Biochemist: The target is an XRE family transcriptional regulator from Burkholderiaceae: MKAAAAKGSSRLVETPHPGTFLRDHVLPGLTLSVSQAARDLGISRQTLHRILDGSTAITPEMATRLGVLAGLPPIFWLRIQCEYDLQRARVSLADALLRIPRRTLPHKIMKELGALNGR

The starting minibinder is: DFDAFREIYRRIKDPFGRALFRLFFSHYLEVKNNRKKYAGDADAQEFLKEMDEYAAEFKRDPEAALRKFGNFNAASYRRFRRMFRLMDRIFFA

Modelled complex:
Amino acid sequence: MKAAAAKGSSRLVETPHPGTFLRDHVLPGLTLSVSQAARDLGISRQTLHRILDGSTAITPEMATRLGVLAGLPPIFWLRIQCEYDLQRARVSLADALLRIPRRTLPHKIMKELGALNGR
Amino acid sequence: DFDAFREIYRRIKDPFGRALFRLFFSHYLEVKNNRKKYAGDADAQEFLKEMDEYAAEFKRDPEAALRKFGNFNAASYRRFRRMFRLMDRIFFA
Repeated sequence: MKAAAAKGSSRLVETPHPGTFLRDHVLPGLTLSVSQAARDLGISRQTLHRILDGSTAITPEMATRLGVLAGLPPIFWLRIQCEYDLQRARVSLADALLRIPRRTLPHKIMKELGALNGR
Repeated sequence: DFDAFREIYRRIKDPFGRALFRLFFSHYLEVKNNRKKYAGDADAQEFLKEMDEYAAEFKRDPEAALRKFGNFNAASYRRFRRMFRLMDRIFFA
């Protein structure tokens, strides 16, 4: 029994980079080559290959272009990219995060902020 | 049909399928819970109908319904595009 298996083992479904969804499902479903997709998106093939292999993030600008090309709205792409990035940040920052103190806003201020969202 | 939608989400294992379902379901809830706001919106009524039909499909044949979110192919992709086009017209028109 390994430490990783004892703590969070069976739930290691990581969010993949959203570029892999574009590569494996969207482009095939649209019957688009990488060359055609790069031309349609207005980017170089080199840039598109970096997105497809997960080495370059899908930015808001690219998510908007993909929204037009693929019909999957920008928020779909950005949510997956955000989840991917957060999973990686948790791993890379594990020690640093243990040293960050937990601070809270005064309860009075949190209540006043909620009141601004009232009716 | 909330019970059906909750069970569908619980059983989707593919991360992309789960992301798609969350977006559809969150917008379904927005329309469903704000009936006055969307009452004369034909696209909103069509979106609700499509979601309700998916829930009925799941009740009738759960495995076939779940394959759409785990086996992305041209047909399932086209259905998702249609659903997103409806959402775009409802929420950004």

Structural biologist: All the structures and outcomes we discuss are computed, and none is measured.

Biochemist: What happens with leucine in place of the binder's Phe16 and methionine in place of Phe84?

Structural biologist: Predicted binding is greatly reduced. Phe16 rests against target Pro16, Pro18, Phe21 and Ile80, and Phe84 against target Leu72 and Pro73. The variant cannot be placed reliably. These nonpolar patches may favor aromatic rings, though either mutation could be responsible.

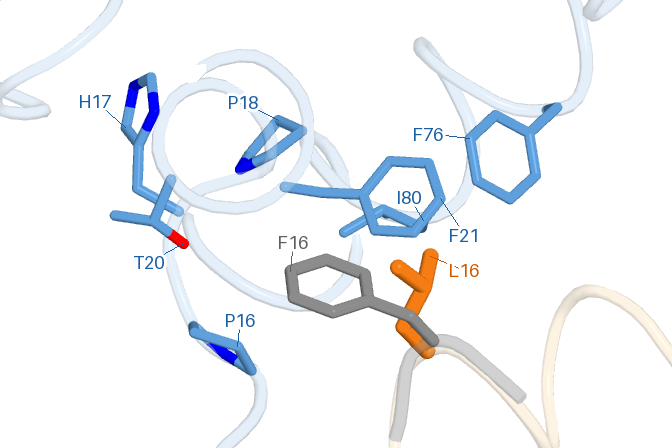
Leucine (orange) in place of Phe16 (gray), overlaid on the template's pose near target Pro16, Phe21 and Ile80 (blue). These views use one predicted model apiece and draw its polar contacts as dashes; only those that persist from model to model count as bonds in the text.

Biochemist: And leucine in place of Pro15, threonine in place of Phe16 and tryptophan in place of Arg81?

Structural biologist: That ranks far worse, with no dependable pose. Besides removing Phe16's ring, it replaces a proline lying against target Val13 and Pro16 and an arginine that hydrogen-bonds to target Ala70's backbone.

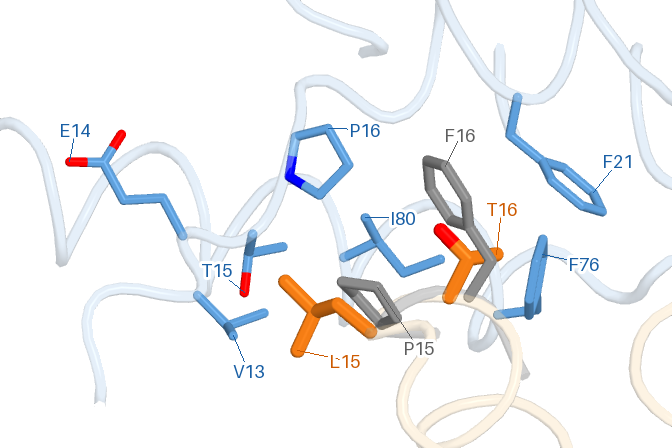
Binder Leu15 and Thr16, overlaid on the template's pose near target Val13, Pro16 and Phe21.

Biochemist: Glutamate in place of Pro15, with leucine in place of Ala74?

Structural biologist: It underperforms in silico, and its placement is uncertain. Charge may suit Pro15's nonpolar neighbors poorly, while leucine could crowd target Gly29, which Ala74 only grazes.

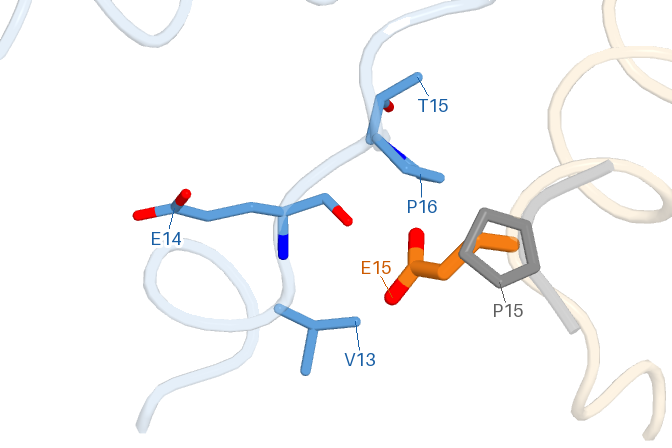
Glutamate in place of Pro15, near target Val13, Glu14 and Pro16.

Biochemist: What about glutamate in place of both Lys13 and Arg22, and valine in place of Ala19?

Structural biologist: Predicted binding is essentially unchanged. Arg22 pairs with target Glu83 but sits near the like-charged target Arg79; Glu22 pairs with that arginine instead. Val19 adds contact with target Phe76, while binder Phe16 loses target Pro18. These trades may cancel.

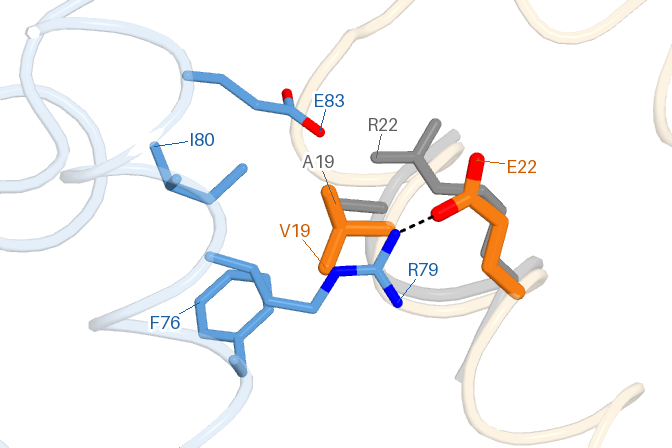
Binder Val19 and Glu22, with target Phe76, Arg79, Ile80 and Glu83.

Biochemist: Methionine in place of Phe16 and tryptophan in place of Tyr77?

Structural biologist: It ranks about the same. Tyr77 touches target Val26, Gly29, Leu30, Ala70 and Leu72 and hydrogen-bonds to Ala70's backbone; tryptophan keeps only Val26. Met16 loses target Pro18 and Ile80. However, the binder shifts, and its Arg18 and Arg22 form salt bridges with target Glu14, perhaps compensating.

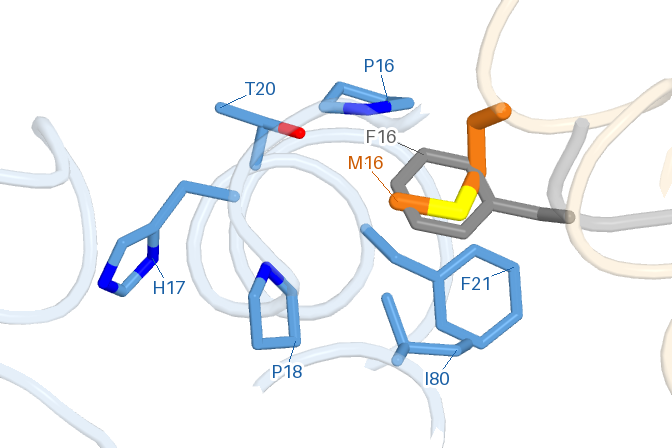
Methionine in place of Phe16, near target Pro16, Pro18 and Phe21.

Biochemist: Valine in place of both Phe16 and Leu23?

Structural biologist: Predicted affinity is lower, and no trustworthy pose emerges. Leu23 lies against target Ile75 and Phe76. Short, branched valines may fail to reach either patch, and they suit helices less well.

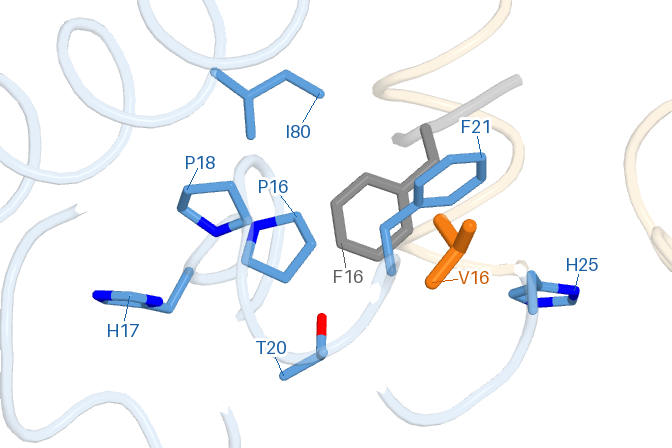
Valine in place of Phe16, near target Pro16, Phe21 and Ile80.

Biochemist: How about aspartate in place of Pro15, phenylalanine in place of Ala74 and histidine in place of Arg81?

Structural biologist: This ranks worse. With its pose uncertain, I can only suggest causes: charge at 15, bulk at 74, or loss of Arg81's hydrogen bond.

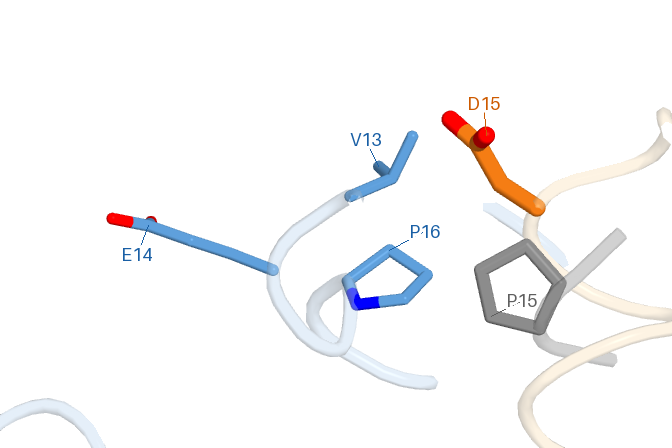
Aspartate in place of Pro15, near target Val13, Glu14 and Pro16.

Biochemist: Glutamine in place of Arg22 and lysine in place of Leu23?

Structural biologist: Predicted binding is reduced, with no clear placement. Glutamine cannot keep the salt bridge to target Glu83, and lysine probably fits poorly against the hydrophobic target Ile75 and Phe76.

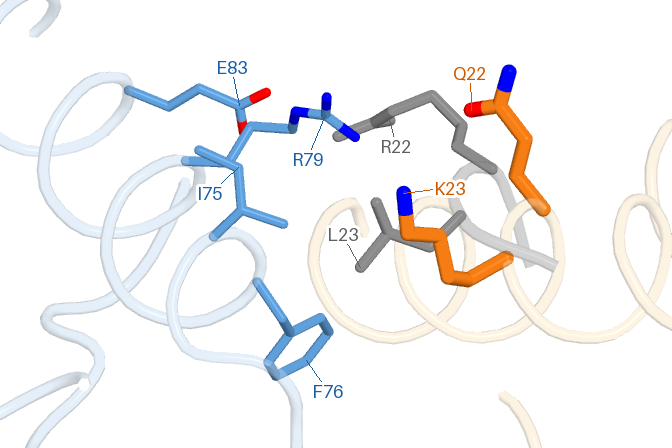
Binder Gln22 and Lys23, with target Ile75, Phe76, Arg79 and Glu83.

Biochemist: Glycine in place of Leu20 and isoleucine in place of Arg85?

Structural biologist: It ranks better and becomes the template. Gly20 only brushes target Phe76, where leucine packed, but binder Phe16 and Ala19 now reach that ring, so removing bulk may let the helix settle closer. Binder Arg22 loses its salt bridge. Neither residue at 85 makes a consistent contact here, and the two mutations' effects cannot be separated.

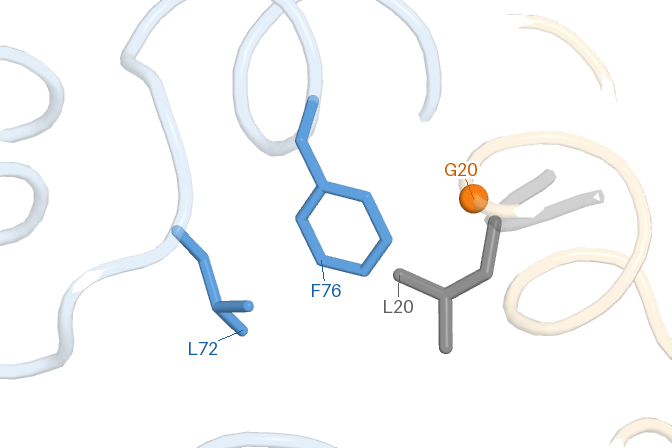
Glycine in place of Leu20, near target Leu72 and Phe76.

Biochemist: Alanine in place of Arg10, serine in place of Ala74 and tyrosine in place of Phe92?

Structural biologist: Predicted affinity is higher, and all three join the template. Where alanine only skimmed the surface, Ser74 hydrogen-bonds with target His25, including its backbone. Tyr92 gains packing against target Pro73 and Ile75, while position 10 stays out of contact. Binder Asn73 takes over from Phe72 against His25, Arg78 bonds to target Pro28's backbone, and Arg22 regains its salt bridge. Any of these gains could contribute.

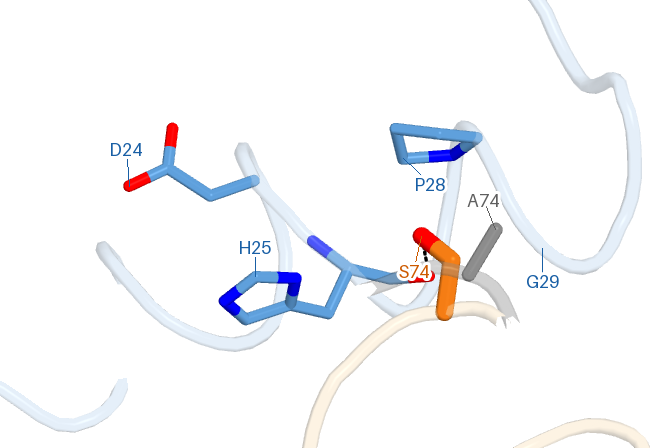
Serine in place of Ala74, near target His25, Pro28 and Gly29.

Biochemist: Lysine in place of Arg82 and glutamine in place of Ala93?

Structural biologist: It underperforms heavily in silico. Neither position holds a target contact before or after, yet the binder shifts and its Ala19 and Leu23 lose target Phe76. The contacts don't explain why it moves.

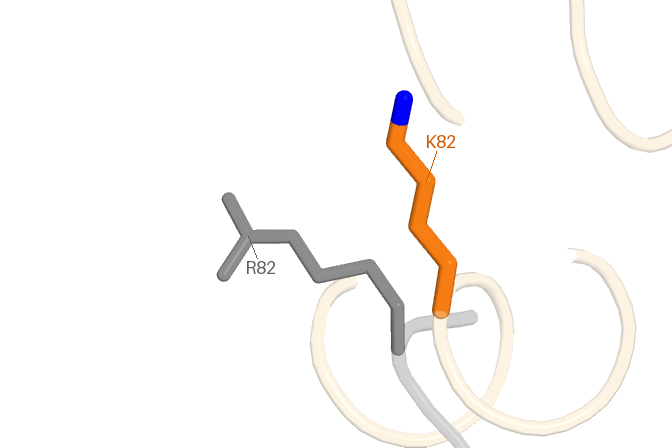
Lysine in place of Arg82, with the template overlaid on the variant's pose.

Biochemist: Alanine in place of both Tyr9 and Ser76?

Structural biologist: Predicted binding is improved, making this the template. Neither site engages the target, and binder Arg22 loses both its salt bridge and its proximity to target Arg79. Alanine might stabilize the helices, but the contacts offer no clear explanation.

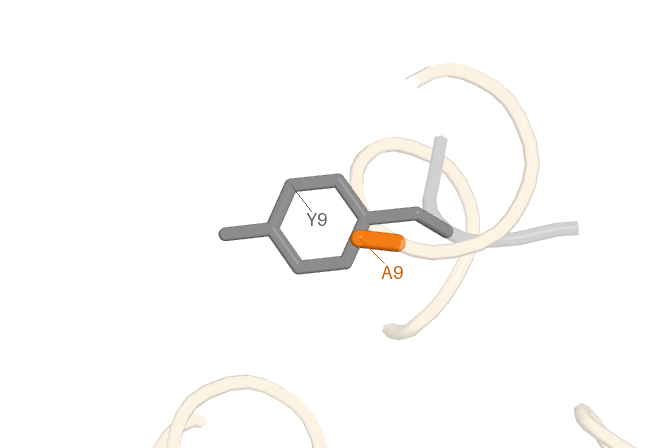
Alanine in place of the binder's Tyr9.

Biochemist: Threonine in place of Phe72 and tyrosine in place of Arg78?

Structural biologist: That ranks far worse. Thr72 keeps contact with target Phe21 and adds a hydrogen bond to target His25, but Tyr78 loses arginine's packing and backbone hydrogen bond at target Gly29. Binder Ala19 and Asn73 also lose contacts. The losses may outweigh the gains.

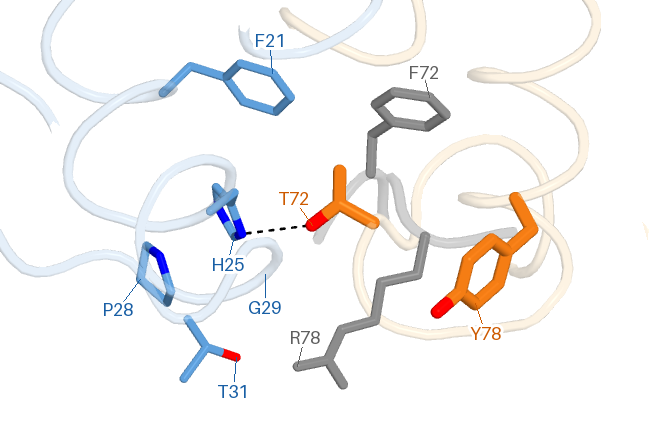
Binder Thr72 and Tyr78, with target Phe21, His25 and Gly29.

Biochemist: Valine in place of Ala19, leucine in place of Phe24 and glutamate in place of Ser26?

Structural biologist: Predicted affinity is about level. Val19 adds target Arg79 to alanine's contacts, Glu26 barely reaches that arginine, and position 24 stays off the interface. Binder Tyr92 loses its packing, possibly offsetting any gain.

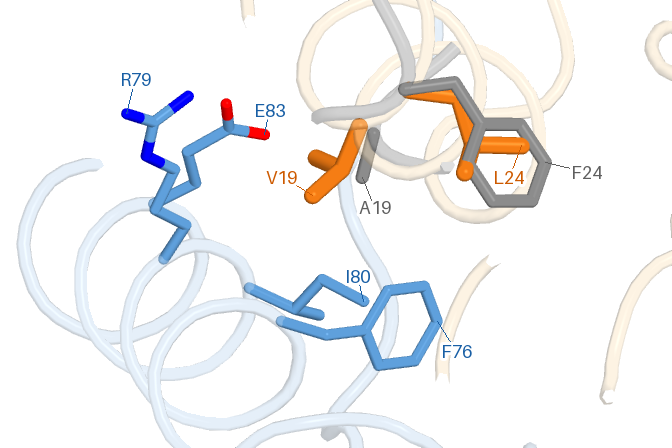
Binder Val19 and Leu24, with target Phe76, Arg79 and Ile80.

Biochemist: Glutamate in place of both Lys13 and Ser74, and leucine in place of Met87?

Structural biologist: Predicted binding is sharply reduced. Glu74 touches target Pro28 but gives up serine's hydrogen bonds to target His25, and Leu87 scarcely reaches target Pro73, where methionine packed. Either loss could matter. Position 13 still just grazes target Val13.

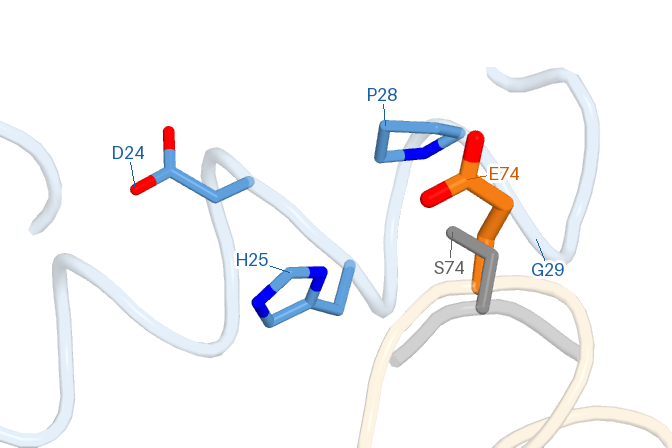
Glutamate in place of Ser74, near target Asp24, His25 and Pro28.

Biochemist: Leucine in place of Gly20, glycine in place of Phe72 and methionine in place of Ile85?

Structural biologist: It ranks far worse and lacks a reliable pose. In the template, Phe72 meets target Phe21, and Ile85 now lies against target Gly71, their backbones hydrogen-bonded. Restored bulk at 20, a looser loop at 72 or altered packing at 85 could each be costly.

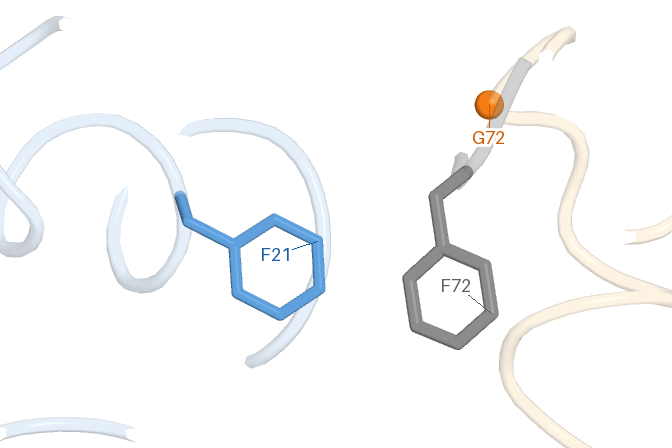
Glycine in place of Phe72, overlaid on the template's pose near target Phe21.

Biochemist: Isoleucine in place of Phe16, glutamine in place of Arg78 and phenylalanine in place of Arg81?

Structural biologist: Predicted affinity is much lower, and the placement is doubtful. The variant removes Phe16's ring along with the arginines touching target Gly29 and Leu30, probably disturbing both contacting helices.

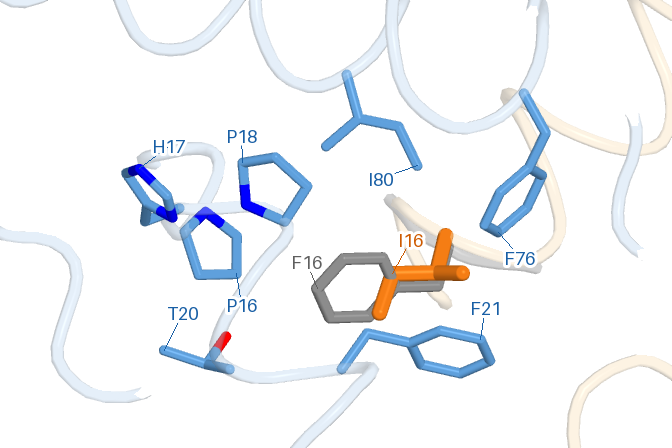
Isoleucine in place of Phe16, overlaid on the template's pose near target Pro16, Phe21 and Ile80.

Biochemist: Which design ranks best overall?

Structural biologist: The one carrying Ala9, Ala10, Gly20, Ser74, Ala76, Ile85 and Tyr92. It ranks far better than the start, and its interface is predicted with confidence: DFDAFREIAARIKDPFGRAGFRLFFSHYLEVKNNRKKYAGDADAQEFLKEMDEYAAEFKRDPEAALRKFGNFNSAAYRRFRRMFILMDRIFYA

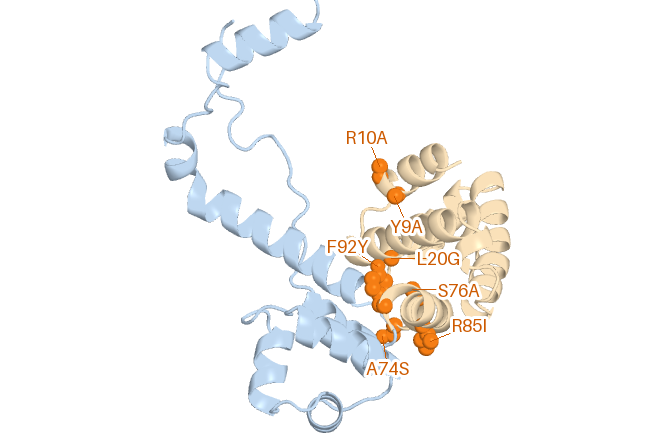
The final complex, with the target pale blue, the binder pale orange and mutated side chains as orange spheres.

Biochemist: So what does this target want from a binder?

Structural biologist: The predictions favor hydrophobic packing from two helices. On one, Pro15, aromatic Phe16, small Ala19 and nonpolar Leu23 cover target Pro16, Phe21, Ile75, Phe76 and Ile80, with Gly20 apparently leaving room. On the other, Tyr77, Phe84, Met87 and Tyr92 bring large side chains to target Val26, Leu30, Leu72 and Pro73. Small, polar Ser74 and long Arg78 add hydrogen bonds to the target's backbone, whereas Arg22's salt bridge looks dispensable.

They disfavor variants with charge at binder positions 15 or 23, branched side chains at 16, bulk at 74, or replacements for Phe72, Arg78 or Arg81. Since every variant combines mutations, these single-position preferences remain inferences.